Interviewer: This site on the arginine repressor from Planctomycetota sets nonpolar strand residues beside charged aspartates, so a binder faces both greasy and polar chemistry on one surface.

The target sequence is: MGSATRRRELIAAMLEHHGAASQAELRDLLAEHGISATQATISRDLRELGASKGPGGYFLPRIDVSGHSSQASEKSLRQVLETYVVSAEPAGNLLVLKTGPGQAQVVALEFDRHPQDGVVGVIAGDDTIFLAMTSVRAAIDLAGKLRTLAKLTSIGGAA

The starting design, an 86-residue minibinder, is: SNVPPLSFRTMAGMLLSLRRHSSRFGAKHLEALIAFFKSYVEENAELYSEEEREILAKYLEELELLAEVQASLERIERRKGGRRSQ

Structure prediction before any mutation:
């Protein structure tokens, strides 16, 4: 009885935290928590939760709405940030992102496709991206958001 | 500040990226970015060879012209945009 409830809670938490997820990702999460579930079971859970399918996988529709699906957009941006971004630091009204060599353009493209609040524009070099922000506060706020999306842990105080 | 060292390859790419997307920034932000990059190159000249600095200076001069054009277009837009409706 608690197994199905716990399974759905984990699925919902993953979708909320990551914005969107594939069934394979959900299965991997469940397995790490000792839960073995078939594709059919996961599909039923997603239906019960009211999840929709988008290009980035399954997501939970938000109450406030409209425009592009904001959760699907955030999933795509999250994947790119996790994969390529190694740091995000404000510098005045710039937010500076570092990537590996040659990887800045793929990250910058996602910001062009998925505008973030407070971004005036995006400039990318080989391994560095500048997000020109409307204010110093906007740069600080977005840095916090992007560090979270990219899983740039500062647990233990490191940046 | 928190700006890391920018190699020539990174800096050149950033100036070319700014040129490509200059109309998205508005003239004021474009001017501020140009000023920032000019100061950065001057203050960090040791990161670049003399030839590289000459290339960066040329890119910055071209961006200054684009900033002048953008500012002109914004003035034109303001004259027209204030009349759109009552």
């Amino acid at each position: 009885m608690g197994s199905a409830t716990r399974r759905r809670e984990l699925i919902a938490a993953m979708l909320e935290h990551h914005g969107a997820a594939s069934q394979a990702e959900l299965r991997d999460l469940l397995a790490e928590h000792g839960i073995s579930a078939t594709q059919a079971t996961i599909s039923r859970d997603l239906r019960e939760l009211g999840a929709s399918k988008g290009p980035g996988g399954y997501f939970l529709p938000r109450i406030d709405v409209s425009g592009h699906s904001s959760q699907a957009s955030e999933k795509s941006l999250r994947q790119v940030l996790e994969t390529y971004v190694v740091s995000a630091e404000p510098a005045g009204n710039l937010l500076v992102l570092k990537t590996g060599p040659g990887q800045a353009q793929v990250v910058a493209l996602e910001f062009d496709r998925h505008p973030q609040d407070g971004v005036v524009g995006v400039i990318a070099g080989d391994d560095t991206i500048f997000l020109a922000m409307t204010s110093v506060r906007a740069a600080i706020d977005l840095a916090g958001k992007l560090r979270t999306l990219a899983k740039l842990t500062s647990i233990g105080g490191a940046a | 500040s928190n700006v890391p060292p920018l190699s020539f390859r990174t800096m050149a790419g950033m100036l070319l990226s700014l040129r490509r997307h200059s109309s998205r920034f508005g003239a004021k932000h474009l001017e501020a970015l140009i000023a920032f990059f000019k100061s950065y190159v001057e203050e960090n000249a040791e990161l670049y060879s003399e030839e590289e600095r000459e290339i960066l200076a040329k890119y910055l001069e071209e961006l200054e012209l684009l900033a002048e054009v953008q500012a002109s277009l914004e003035r034109i837009e303001r004259r027209k945009g204030g009349r759109r409706s009552q």

How do they meet?

Designer: Mainly through the binder's opening loop, its first two helices and the loop between them. All the structures and outcomes here are predictions from a model, untested by experiment. Each round alters the parent sequence, meaning the best design so far.

Interviewer: We begin with T10I in the binder's first helix, where threonine hydrogen-bonds to target D127. What happens?

Designer: It ranks lower, and no reliable binding pose emerges. Isoleucine has no hydroxyl to offer the aspartate, which probably contributes.

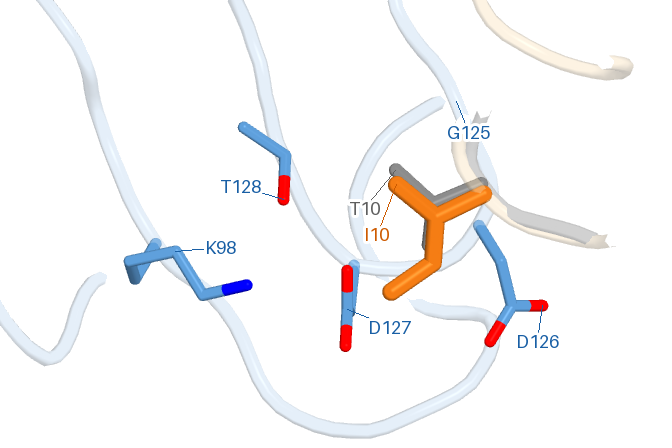
T10I near target D126, D127 and T128, with the old side chain gray, the new one orange and target residues blue. Throughout, dashed lines are the polar contacts of just the one model drawn; some don't hold up in repeat predictions, and the text doesn't count them.

Interviewer: What about F25R? This loop phenylalanine rests against target V120, G121, I123 and A132.

Designer: The variant is predicted to bind worse, and its placement is uncertain. A charged side chain seems ill suited to that nonpolar patch.

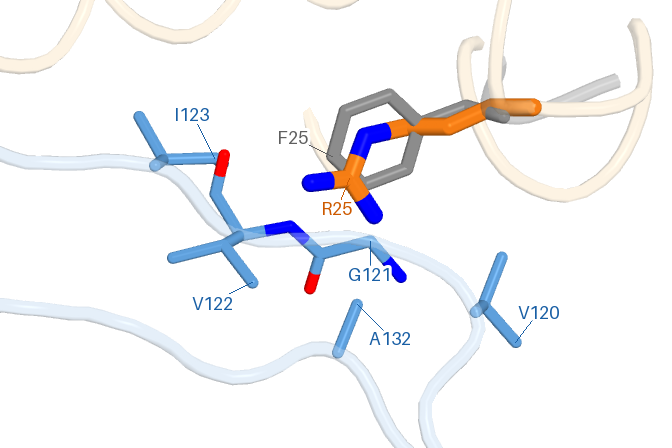
F25R beside target V120, G121, I123 and A132.

Interviewer: P4V replaces an opening-loop proline that touches target V96 and K98. How does it fare?

Designer: It is inferior by the score, with no dependable pose. Proline restricts the backbone, so it may hold this loop in shape.

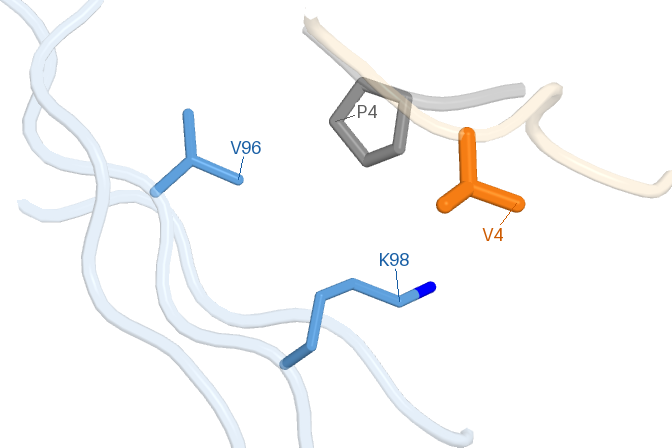
P4V with target V96 and K98.

Interviewer: And H21K, in the first helix, where histidine only grazes target D112 and V122?

Designer: That is predicted to boost binding greatly, and it joins the parent sequence. Lysine forms a salt bridge with D112 and a hydrogen bond to the V122 backbone. Its flexible chain and positive tip probably reach partners that histidine hardly engages.

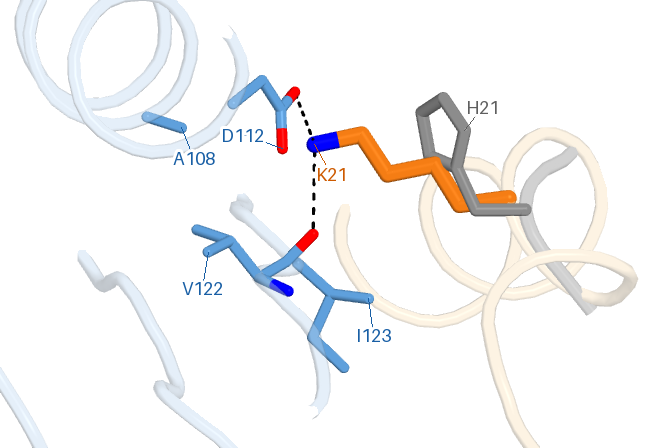
H21K with target A108, D112, V122 and I123.

Interviewer: Next door, binder S22 hydrogen-bonds to target H17. What does S22D do?

Designer: It ranks far lower than the new parent sequence and cannot be placed with confidence. The added negative charge might compete for binder K21, but that is conjecture.

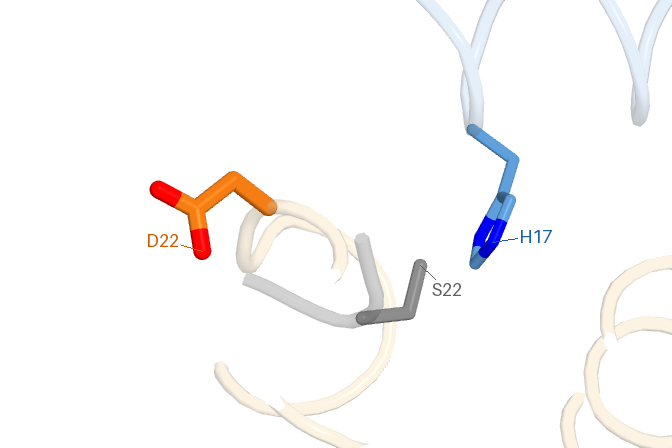
S22D beside target H17.

Interviewer: This round pairs L6F with K80V. Binder L6, in the opening loop, lies against target T128, while K80, in the third helix, forms a salt bridge with target D28.

Designer: The pair is predicted to bind much worse. F6 contacts target F130 instead, and V80 has no lasting partner. Binder L73 gains target L29, but binder R19, S72 and I76 lose contacts with target E16, E32 and D28, respectively. Either change could be responsible.

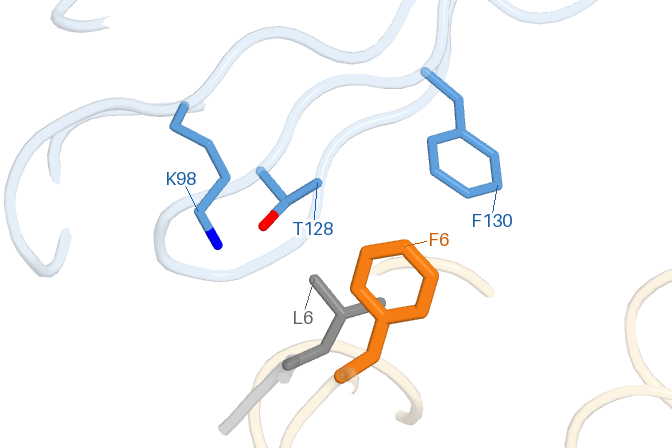
L6F with target K98, T128 and F130.

Interviewer: How about M14F? This first-helix methionine sits against target I123, A124, T128 and F130.

Designer: It is far inferior by the score. Phenylalanine keeps those neighbors and adds target G125 and I129, so the contacts alone don't explain it. Perhaps flexible methionine fits where a rigid ring crowds.

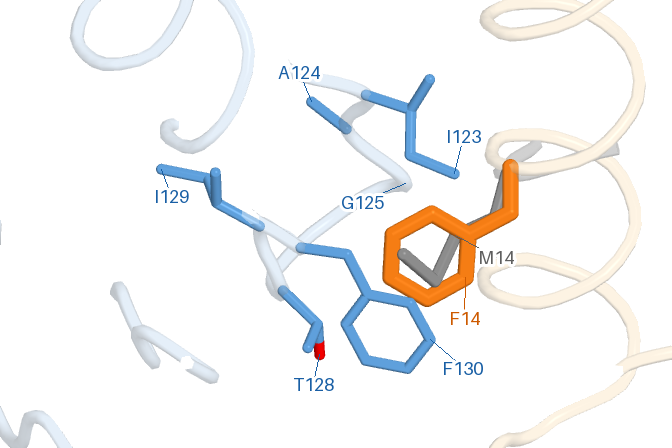
M14F among target I123, A124, G125, T128, I129 and F130.

Interviewer: What of L6I by itself, at the leucine touching target T128?

Designer: It ranks far worse. Isoleucine loses that contact and only brushes target F130. Since the two side chains are equally large and similarly greasy, shape likely matters here.

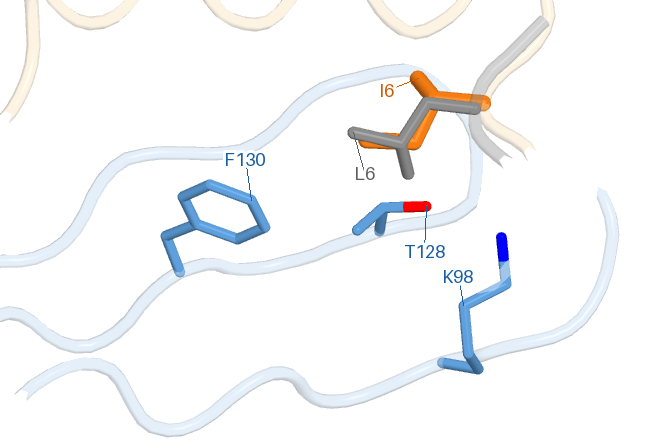
L6I near target K98, T128 and F130.

Interviewer: Now S17E with S23R, both in the first helix. Binder S17 touches target I123 and hydrogen-bonds to the A124 backbone. Binder S23 leans on target H17 and hydrogen-bonds to its backbone.

Designer: Together they are predicted to diminish binding. E17 preserves the serine's contacts, while R23 merely skims target E16 and H17. Binder F25 gains target V122 and A132, but binder R19, S22 and L65 lose their links to target E16, H17 and E9. Those losses may matter, though neither change is isolated.

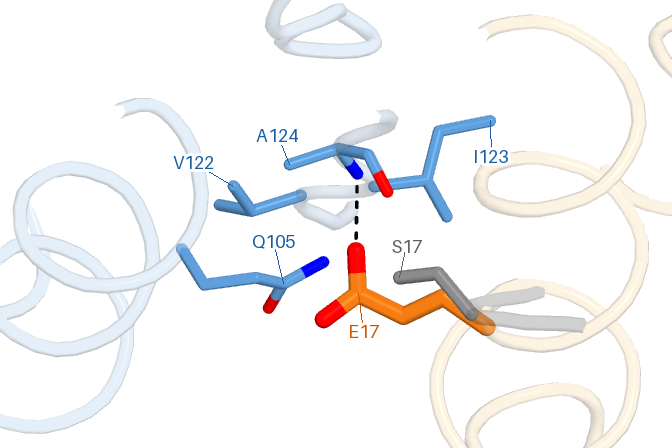
S17E with target Q105, V122, I123 and A124.

Interviewer: In the parent sequence, opening-loop N2 rests on target A91. What comes of N2H?

Designer: It ranks about level, so N2 stays. Histidine makes only faint contact with A91, suggesting that this packing contributes little.

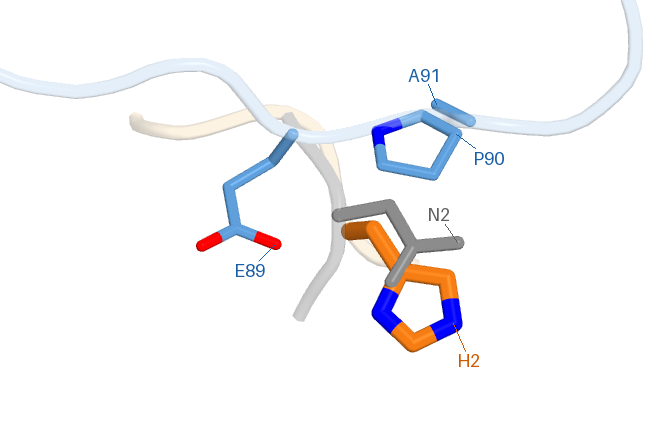
N2H beside target E89, P90 and A91.

Interviewer: T10S revisits the threonine that hydrogen-bonds to target D127. How does it compare?

Designer: It is predicted to bind worse, although serine keeps the bond. Taken with T10I, this suggests that both the hydroxyl and the methyl group count, the latter perhaps by orienting the side chain.

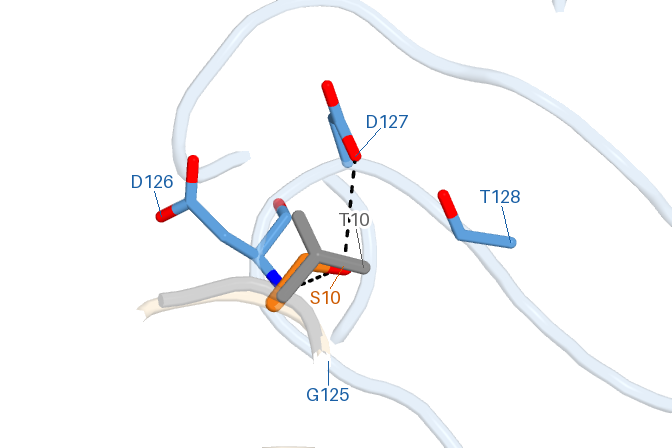
T10S with target G125, D126, D127 and T128.

Interviewer: And F25I, where the loop's ring currently covers target V120, G121 and I123?

Designer: That ranks much lower. Isoleucine scarcely reaches V120 and G121 and loses I123, while binder K21 gains packing against target V122. Being nonpolar is apparently insufficient without the ring's reach.

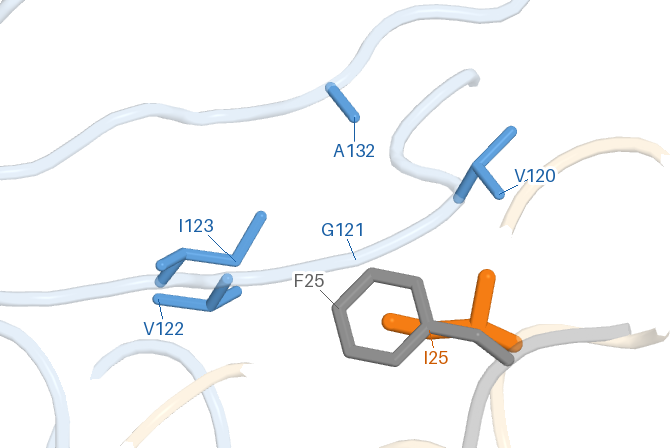
F25I near target V120, G121, V122 and I123.

Interviewer: L18V alters a first-helix leucine that also meets target I123. What follows?

Designer: It is predicted to diminish binding sharply, leaving no trustworthy pose. Valine is shorter and less comfortable in a helix, and either property could be the cause.

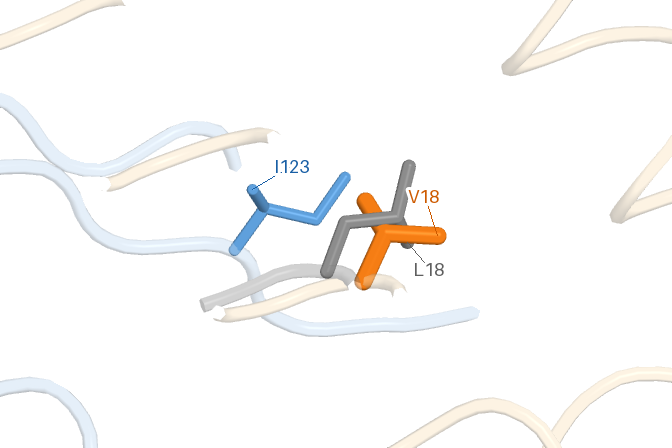
L18V beside target I123.

Interviewer: Consider L6H with R19H. Binder L6 contacts target T128, and R19, in the first helix, makes a salt bridge with target E16.

Designer: The combination is far inferior by the score, and its position on the target is unresolved. Histidine may replace neither leucine's packing nor arginine's charge, but the effects cannot be separated.

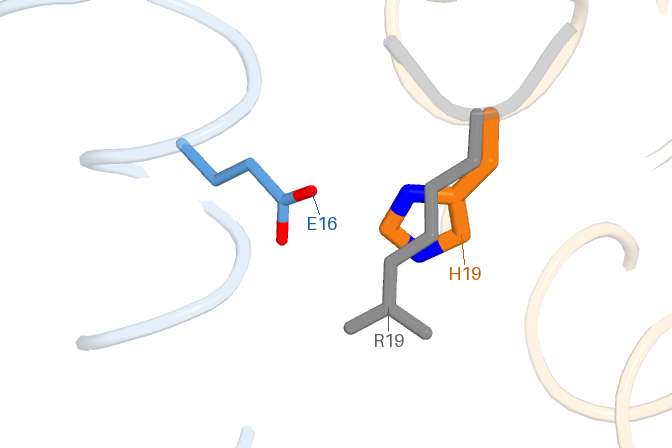
R19H with target E16.

Interviewer: What about S72A with L73T, in the third helix? Binder S72 touches target E32 and hydrogen-bonds to target H33, while binder L73 lies against target M14 and H18.

Designer: This pair is superior by the score, and both changes enter the parent sequence. Neither new residue holds a persistent target contact. Binder F25 gains target A132, while binder R19 loses its bridge to target E16, and binder S22 and S23 lose a hydrogen bond and packing, respectively, at target H17. The contacts don't readily explain the gain. Releasing the outlying ones might let the main interface settle, but neither change can be credited alone.

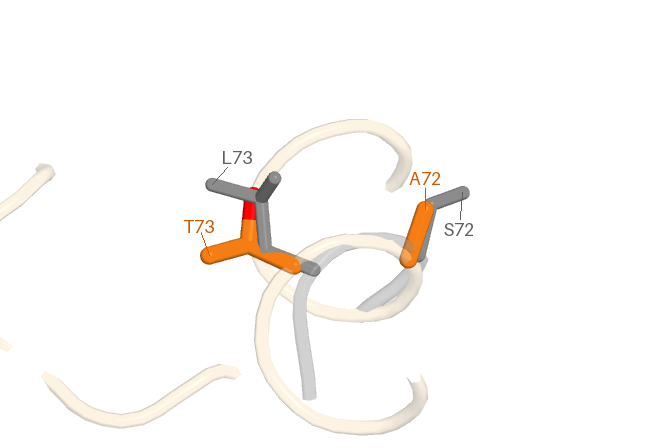
S72A and L73T, with no target residue near enough to be drawn.

Interviewer: Take L6H with F25Y, both in loops. Binder L6 still meets target T128, and F25 now covers target G121, I123 and A132.

Designer: That variant ranks far worse and adopts a different pose. H6 lightly brushes target A91 and L94, and Y25 hydrogen-bonds to the backbone of target V122. Added polarity may disturb the fit, though tyrosine's own effect is unknown.

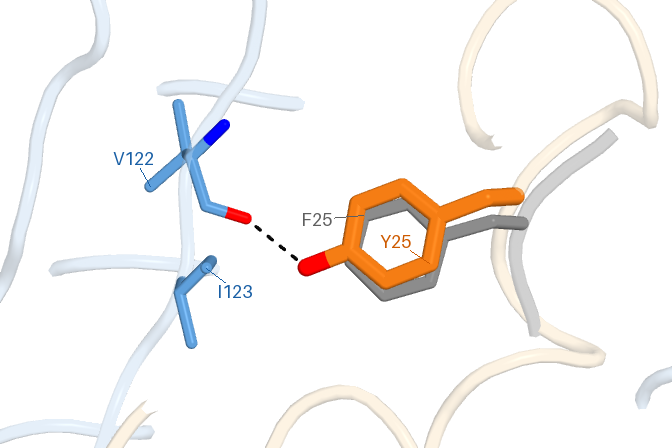
F25Y beside target V122 and I123.

Interviewer: And T10R, again at the threonine bonded to target D127?

Designer: It is predicted to bind far worse, with no convincing pose. Arginine could in principle pair with aspartate, but it is probably too long for this spot.

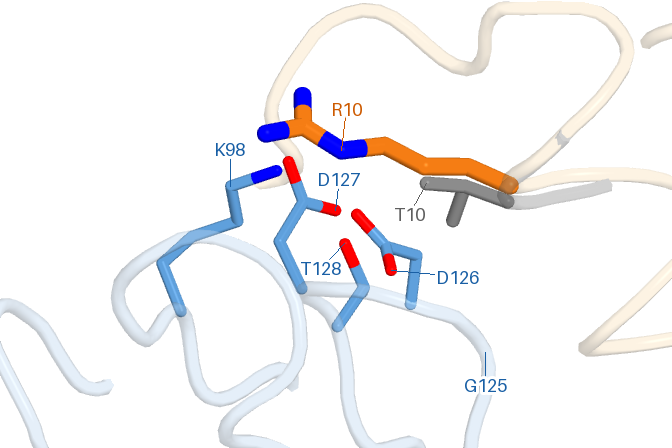
T10R near target K98, D126, D127 and T128.

Interviewer: Which design comes out best overall?

Designer: The one carrying H21K, S72A and L73T. It ranks far higher than the start, and its interface is predicted with confidence.

Its sequence is: SNVPPLSFRTMAGMLLSLRRKSSRFGAKHLEALIAFFKSYVEENAELYSEEEREILAKYLEELELLAEVQAATERIERRKGGRRSQ

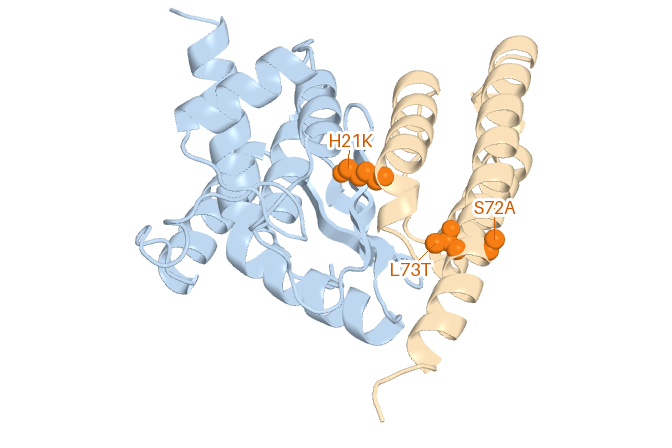
The whole final complex, with the target pale blue, the binder pale orange and the side chains changed by H21K, S72A and L73T as orange spheres.

Interviewer: So what does this target want from a binder?

Designer: The predictions favor closely fitted nonpolar side chains over target I123, T128 and F130 and their neighbors. On the binder, that means leucines at 6 and 18, flexible methionine at 14 and phenylalanine at 25, with proline at 4 beside target K98. Binder L33, F36 and F37 extend the patch across target L94, I123 and F130, although no round tests them.

Around that core, they favor polar groups of suitable length: lysine at binder 21, reaching target D112 and the V122 backbone, and threonine at binder 10 for target D127. Binder R24 also pairs with D112, and binder S17 bonds to the backbone of target A124. Alanine at 72 and threonine at 73 are favored together, without steady target contact.

They disfavor arginine at binder 25, aspartate at 22, a ring at 14, and isoleucine, serine or arginine at 10. They also disfavor the side chains branched next to the backbone at the packing sites: valine at 4 or 18, and isoleucine at 6 or 25.